# Reading a nanobody interface on Mediator subunit 31

The target is Mediator of RNA polymerase II transcription subunit 31 from Tilletia: MSAPLPLPLPASSPTPPTPAEREANQTRFSTELEFVSALSSPAYLASLAQRGVLHDARFVRYLHYLAQHWRTPEYARFVRYPAGLTMLGYLLEEDFRGAVGAEGWEEMARNKMVGHWATWRTASSSS

The starting nanobody is: QVQLVETGGGLVQPGGSLRLSCTASGFDLDTRFITWYRQAPGKQRELVAVILIPDGEENYTDSVRGRFTISRDNTKNMVYLQMNSLKPEDTAVYYCNVNSKKSWGQGTQVTVSS

Backbone model:
Amino acid sequence: MSAPLPLPLPASSPTPPTPAEREANQTRFSTELEFVSALSSPAYLASLAQRGVLHDARFVRYLHYLAQHWRTPEYARFVRYPAGLTMLGYLLEEDFRGAVGAEGWEEMARNKMVGHWATWRTASSSS
Amino acid sequence: QVQLVETGGGLVQPGGSLRLSCTASGFDLDTRFITWYRQAPGKQRELVAVILIPDGEENYTDSVRGRFTISRDNTKNMVYLQMNSLKPEDTAVYYCNVNSKKSWGQGTQVTVSS
Repeated sequence: MSAPLPLPLPASSPTPPTPAEREANQTRFSTELEFVSALSSPAYLASLAQRGVLHDARFVRYLHYLAQHWRTPEYARFVRYPAGLTMLGYLLEEDFRGAVGAEGWEEMARNKMVGHWATWRTASSSS
Repeated sequence: QVQLVETGGGLVQPGGSLRLSCTASGFDLDTRFITWYRQAPGKQRELVAVILIPDGEENYTDSVRGRFTISRDNTKNMVYLQMNSLKPEDTAVYYCNVNSKKSWGQGTQVTVSS
């Protein structure tokens, strides 16, 4: 599964973006946000592993692209579930992509995520 | 060829402790995710604990959380699983693995019985 690369949004350009350019950027932003948010779901991650997507080089390049943007403060503020950003960072590592496909990983991940949200505290951002 | 060797298993009473060791031949563990698995007779091999790179963050299945601790000693190229408060249901062959390479060692038997 490959998502299209988002169109660059010219910031503070001499000419304002066209209505079509604004719509394309908004669609790209919403699509990427939805995908990053879905990474907080252990079931979704396990499904990616089951389908073999985590070994596709194009998909891995897309993960790196997303991490360059969505792990910055400018974009991270829009992510409701910080676990998605944490998982995005781990997915950059080949060994982690291998762990996601292993038996029992989904249950282990789900149980940690439940405890995390039950504390109602901001998660550590160290990497 | 990736070669991982598990040691430290044995027979122990409920409530007892064991420390398992994982050593690698032919590569360094300090850049790898190491996962401990276990397989009880008649069951599928299951995850027990992982240690993540670069943070060294740990995760555990609920059945062992609070009782088992995974750790790493890069100076000795070793990963450990400290198992405390052992229960009969912890009886299994324990394996360590790097998940991107799917070769298994012989494992180390842990038996918890009264």

Numbering runs sequentially along each chain, without antibody conventions. All structures and binding changes here come from computation, and none has been observed experimentally.

The site spans helices and loops near the target's C-terminal end. At the start, the binder's CDR1 and CDR3 loops meet a partly acidic stretch running from target Glu93 to Ala99. CDR2 reaches target Tyr90, Phe96, Met108 and Lys112, while framework Leu47 rests against target Ala102, Trp105 and Met108.

## Around target Asp95 and Tyr90

Trial 1. How do F33H, E57L and S100Y affect the starting design?

Result: It is predicted to bind far worse, with no reliable pose. Binder Phe33 originally packs against target Phe96, Glu57 forms a salt bridge with target Lys112, and Ser100 hydrogen-bonds to target Asp95. A more polar ring, a lost charge or added bulk could each contribute.

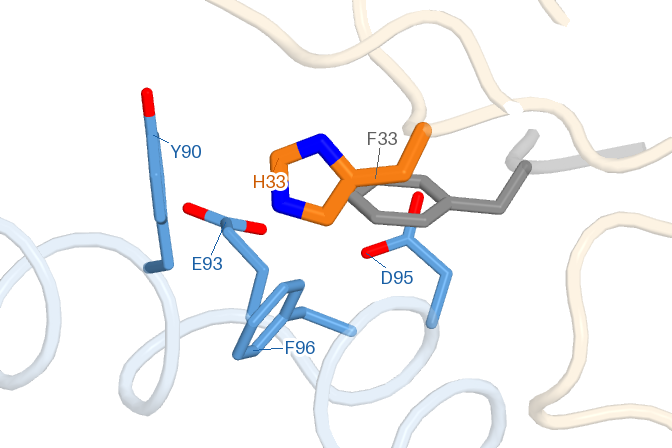
F33H beside target Glu93, Asp95 and Phe96, with the old side chain gray, the new one orange and the target's residues blue. The close-ups each come from a single predicted structure, whose polar contacts are dashed; the text goes by what most predictions agree on, which may be fewer bonds.

Trial 2. What follows from P54I and E57R in CDR2?

Result: The variant is predicted to bind worse, and its placement is uncertain. Binder Pro54 has no lasting contact to lose, but Arg57 puts a positive charge where glutamate pairs with target Lys112. Repulsion is plausible in this arrangement.

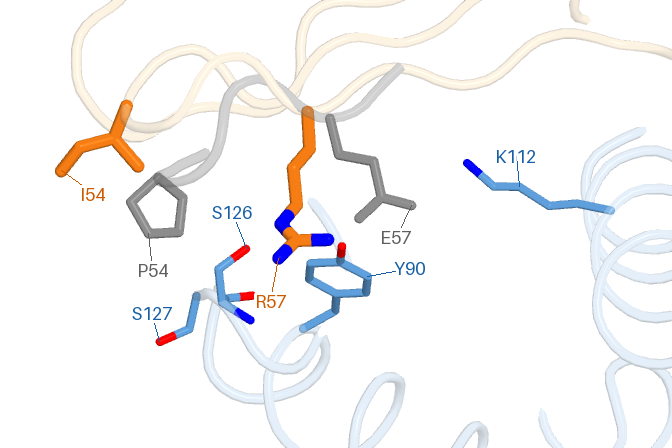
E57R and P54I laid onto the earlier pose, near target Tyr90 and Lys112.

Trial 3. What happens with I53D, N99S and S100A?

Result: Predicted binding is about the same, so the starting design stays. The pose shifts, and all three new side chains only graze the target. Binder Arg32 loses its salt bridge to target Asp95, while binder Asp62 gains contact with target Glu107. The contacts do not explain why the losses cost so little.

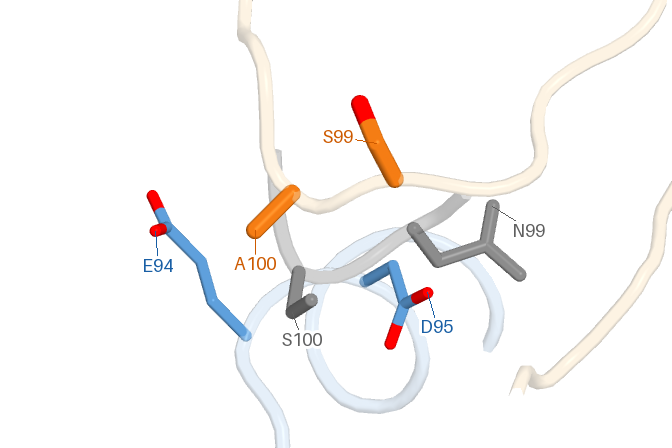
N99S and S100A near target Glu94 and Asp95, with the old binder laid onto the new pose.

Trial 4. How does the design respond to R32K, N59S and S100P?

Result: It is expected to bind about as well, and nothing is kept. Binder Lys32 preserves the salt bridge to target Asp95, and Ser59 adds a hydrogen bond to the backbone of target Met108. Pro100, which cannot donate a hydrogen bond, packs against target Gly98 and Ala99, while binder Asn99 takes over bonding to target Asp95.

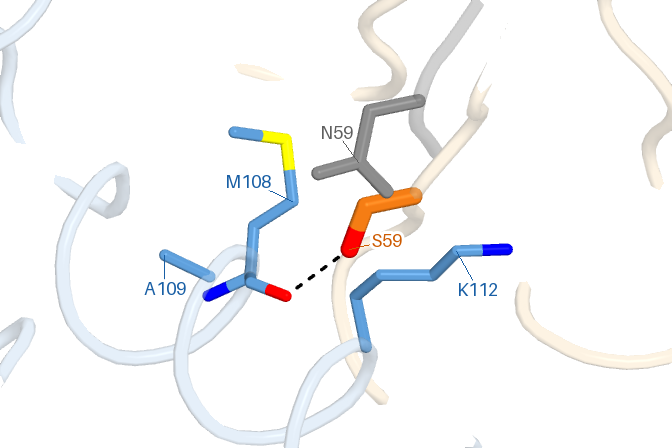
N59S beside target Met108, Ala109 and Lys112.

Trial 5. What does pairing E57R with N99H do?

Result: The pair is predicted to bind far worse, without a dependable pose. Arginine again removes the acidic partner of target Lys112, and histidine adds bulk where binder Asn99 meets target Gly98 and Ala99. Their effects cannot be separated here.

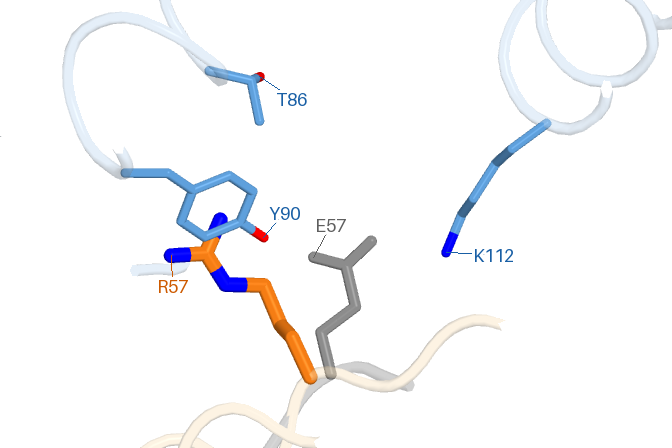
E57R laid onto the earlier pose, near target Thr86, Tyr90 and Lys112.

Trial 6. How do L52V, D55W and S100H fare?

Result: Predicted binding is far worse, and no pose is convincing. Valine may be too short to replace binder Leu52 against target Tyr90 and Phe96. Tryptophan greatly enlarges a residue that only brushes target Tyr90, and position 100 again receives a ring that may not fit.

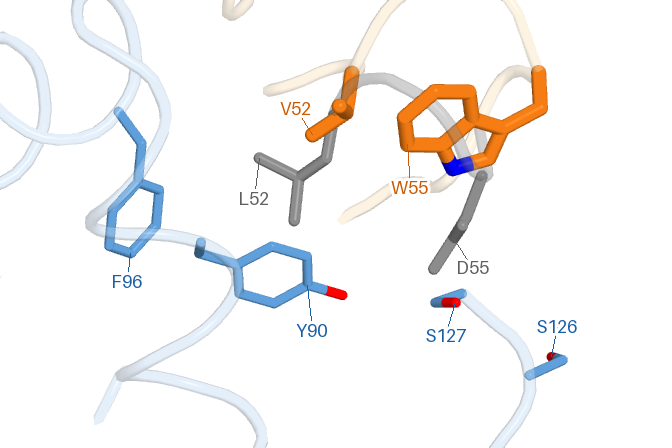
D55W and L52V laid onto the earlier pose, near target Tyr90 and Phe96.

Trial 7. What comes of T31G with N99H?

Result: This design is predicted to bind better and becomes the running best. Binder His99 packs against target Asp95 and Gly98 and makes a backbone hydrogen bond to that aspartate, while binder Lys102 gains a salt bridge to target Glu94. These gains may outweigh binder Glu57 losing its bridge to target Lys112. Position 31 has no steady contact, but glycine could change the loop's shape, so credit remains shared.

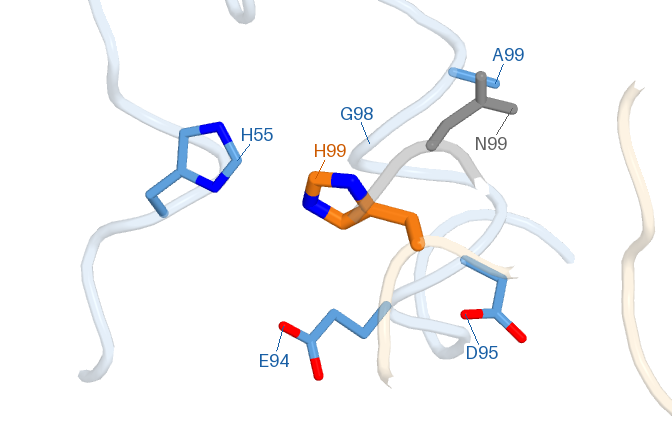
N99H beside target Glu94, Asp95, Gly98 and Ala99.

## CDR2 and its neighbors

Trial 8. With Gly31 and His99 in place, what do L29F, L52M and E58L do?

Result: The variant is predicted to bind far worse, with an unresolved pose. Binder position 29 has no regular contact, methionine keeps position 52 hydrophobic, and position 58 bonds to target Lys112 through a backbone that leucine also has. The old contacts offer no clear explanation.

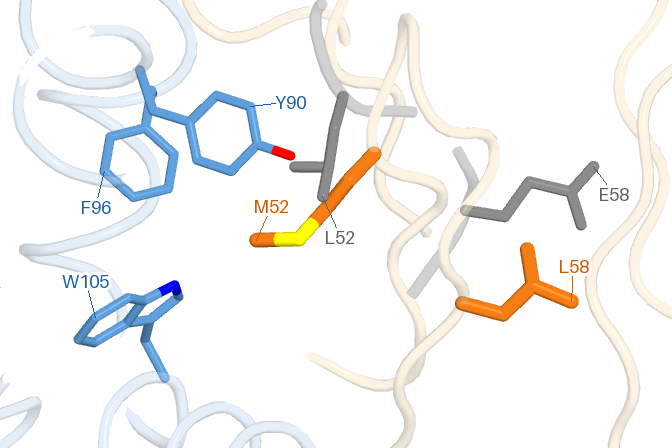
E58L and L52M, with target Tyr90, Phe96 and Trp105.

Trial 9. What is the effect of P54I and G56D?

Result: Far worse binding is predicted, and the placement is unreliable. Binder Pro54 now packs against target Tyr90, while Gly56 makes no steady contact. Proline and glycine often shape turns, so replacing both may disturb this version of CDR2.

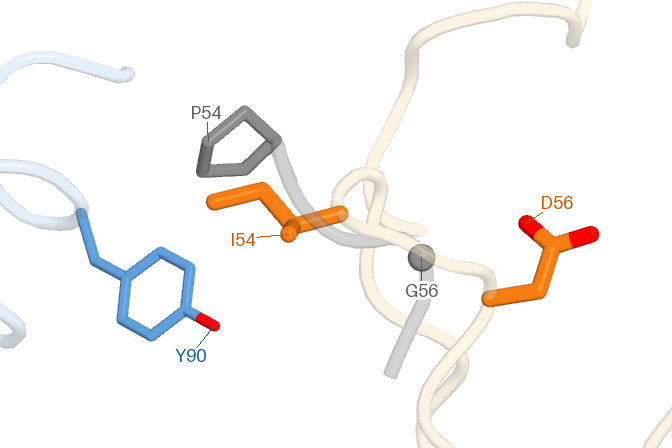
P54I and G56D near target Tyr90.

Trial 10. How do F33D and N59G compare with the running best?

Result: They are predicted to make binding far worse, leaving no trustworthy pose. Aspartate replaces a ring packed against target Phe96 and brings negative charge toward target Asp95. Glycine removes the side chain with which binder Asn59 now packs against target Met108 and bonds to its backbone. Either could be costly.

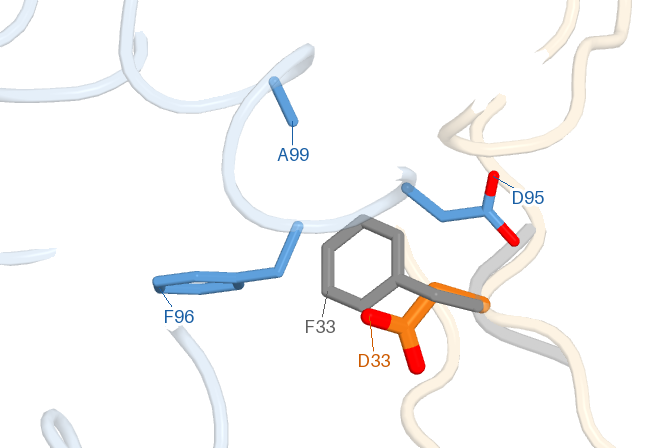
F33D laid onto the earlier pose, near target Asp95, Phe96 and Ala99.

Trial 11. Where do I53V, E57D and S100A lead?

Result: This variant is predicted to bind worse. Binder Asp57 gains a hydrogen bond to target Tyr90, but the shorter Val53 no longer reaches target Glu93. Ala100 lacks the hydroxyl that bonds to target Asp95, and binder His99 loses its backbone bond there too. These losses may add up, although S100A is tolerated in trial 3.

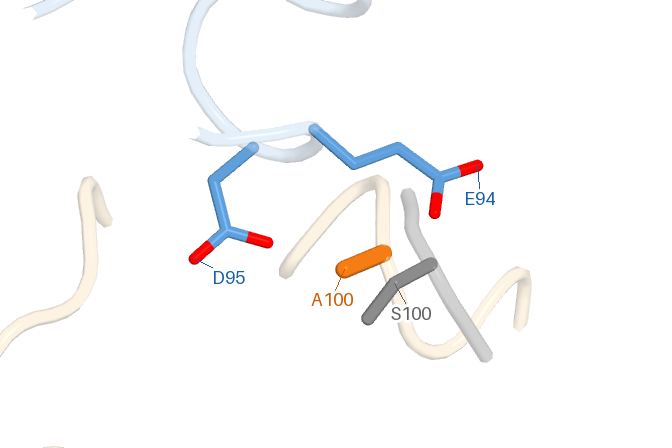
S100A beside target Glu94 and Asp95.

Trial 12. What happens when L52M, G56D and E57R come together?

Result: The combination is predicted to bind better, and all three replacements join the running best. Binder Met52 keeps leucine's contacts with target Tyr90 and Phe96 and also reaches target Met113. Binder Arg57 and Asn59 pack against that methionine too, while Asp56 has no steady contact. Binder Glu58 trades its bond to target Lys112 for a backbone pairing with target Val114.

Each replacement has appeared in a losing variant. Here the contacts move from target Lys112 toward Met113, which may let the long arginine provide packing without a charge conflict.

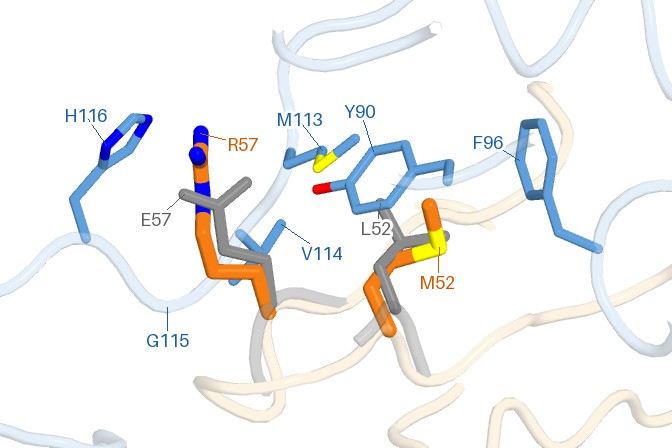
L52M and E57R near target Tyr90, Phe96, Met113 and Val114, with the old binder laid onto the new pose.

Trial 13. What do T35M, R57N and N59T bring?

Result: The design is expected to bind far worse, with its pose in doubt. Methionine enlarges a binder residue that just skims target Ala99. Asparagine at 57 may fall short of target Met113, and branched threonine may not reproduce binder Asn59's bond to the backbone of target Met108.

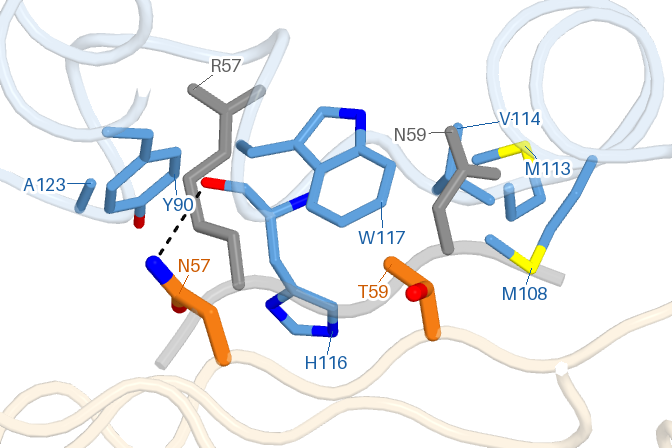
N59T and R57N near target Met108, Met113 and Val114.

Trial 14. How does CDR2 respond to I53G, P54I and E58L?

Result: The variant is predicted to bind better and becomes the running best. Binder Gly53 gives up most contact with target Glu93, but Ile54 packs against target Gly89 and Tyr90, which the preceding proline no longer steadily touches. Binder Asp55 gains a hydrogen bond to that tyrosine, and Leu58 keeps the backbone pairing with target Val114. Glycine's flexibility may help accommodate isoleucine, unlike in trials 2 and 9, though no variant isolates this.

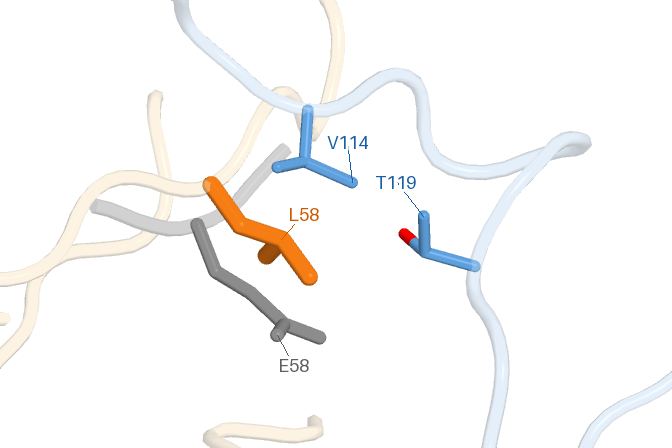
E58L beside target Val114 and Thr119.

Trial 15. What do L29F, D30S and I34V do in CDR1?

Result: Predicted binding is essentially unchanged, so the running best stands. None of these binder positions has a steady target contact before or after, which probably explains the tolerance.

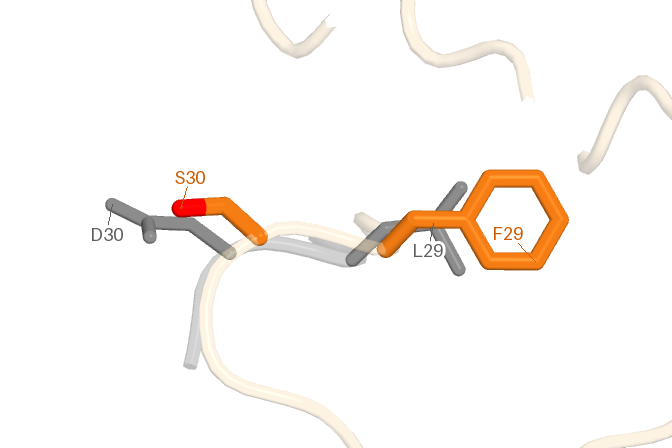
L29F and D30S, with no target residue close enough to be drawn.

Trial 16. What follows from L58M and N59Y?

Result: The pair is predicted to bind worse and is dropped. Binder Tyr59 hydrogen-bonds to target Tyr90, giving up asparagine's bond to the backbone of target Met108. Met58 loses the pairing with target Val114, and binder Met52 and Arg57 both leave target Met113. The large ring may displace this cluster.

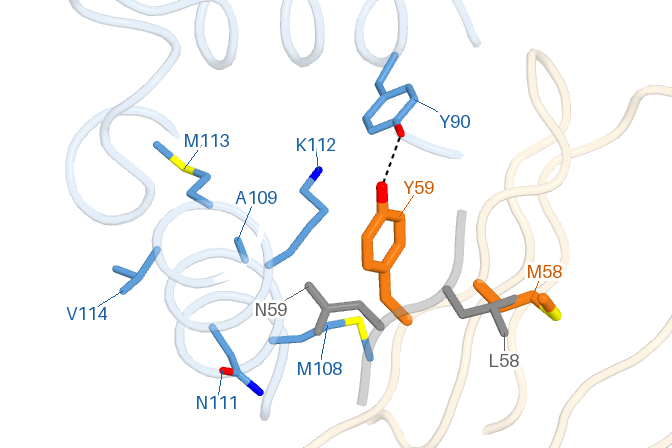
N59Y and L58M near target Tyr90, Met108, Met113 and Val114.

## The whole interface

The overall best comes from trial 14 and carries T31G, L52M, I53G, P54I, G56D, E57R, E58L and N99H. It has a confidently modelled interface and is predicted to bind far better than the start.

Its sequence is: QVQLVETGGGLVQPGGSLRLSCTASGFDLDGRFITWYRQAPGKQRELVAVIMGIDDRLNYTDSVRGRFTISRDNTKNMVYLQMNSLKPEDTAVYYCNVHSKKSWGQGTQVTVSS

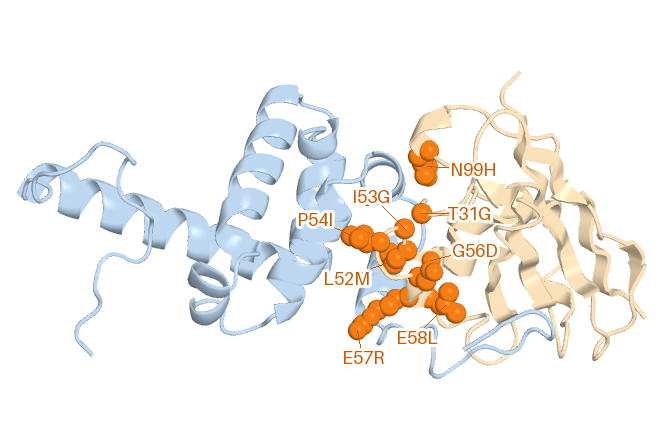
The final complex, with the target pale blue, the binder pale orange and side chains that differ from the start as orange spheres.

Around target Tyr90, Phe96 and Met113, the predictions favor hydrophobic packing from binder Phe33, Met52, Ile54 and the long side chain of Arg57. Binder position 58 pairs with target Val114 through its backbone, while a small polar residue at 59, asparagine or serine, bonds to the backbone of target Met108. Framework Leu47 covers target Ala102 and Trp105.

At target Glu94 and Asp95, the predictions favor positive charges at binder positions 32 and 102, supported by His99 and a compact Ser100.

Variants with polar replacements at 33, aromatic rings at 100, valine at 52, or glycine, threonine or tyrosine at 59 all fare worse in the predictions, though always alongside other changes. Avoid transplanting the favored CDR2 replacements one by one, since their predicted benefit appears only in particular combinations.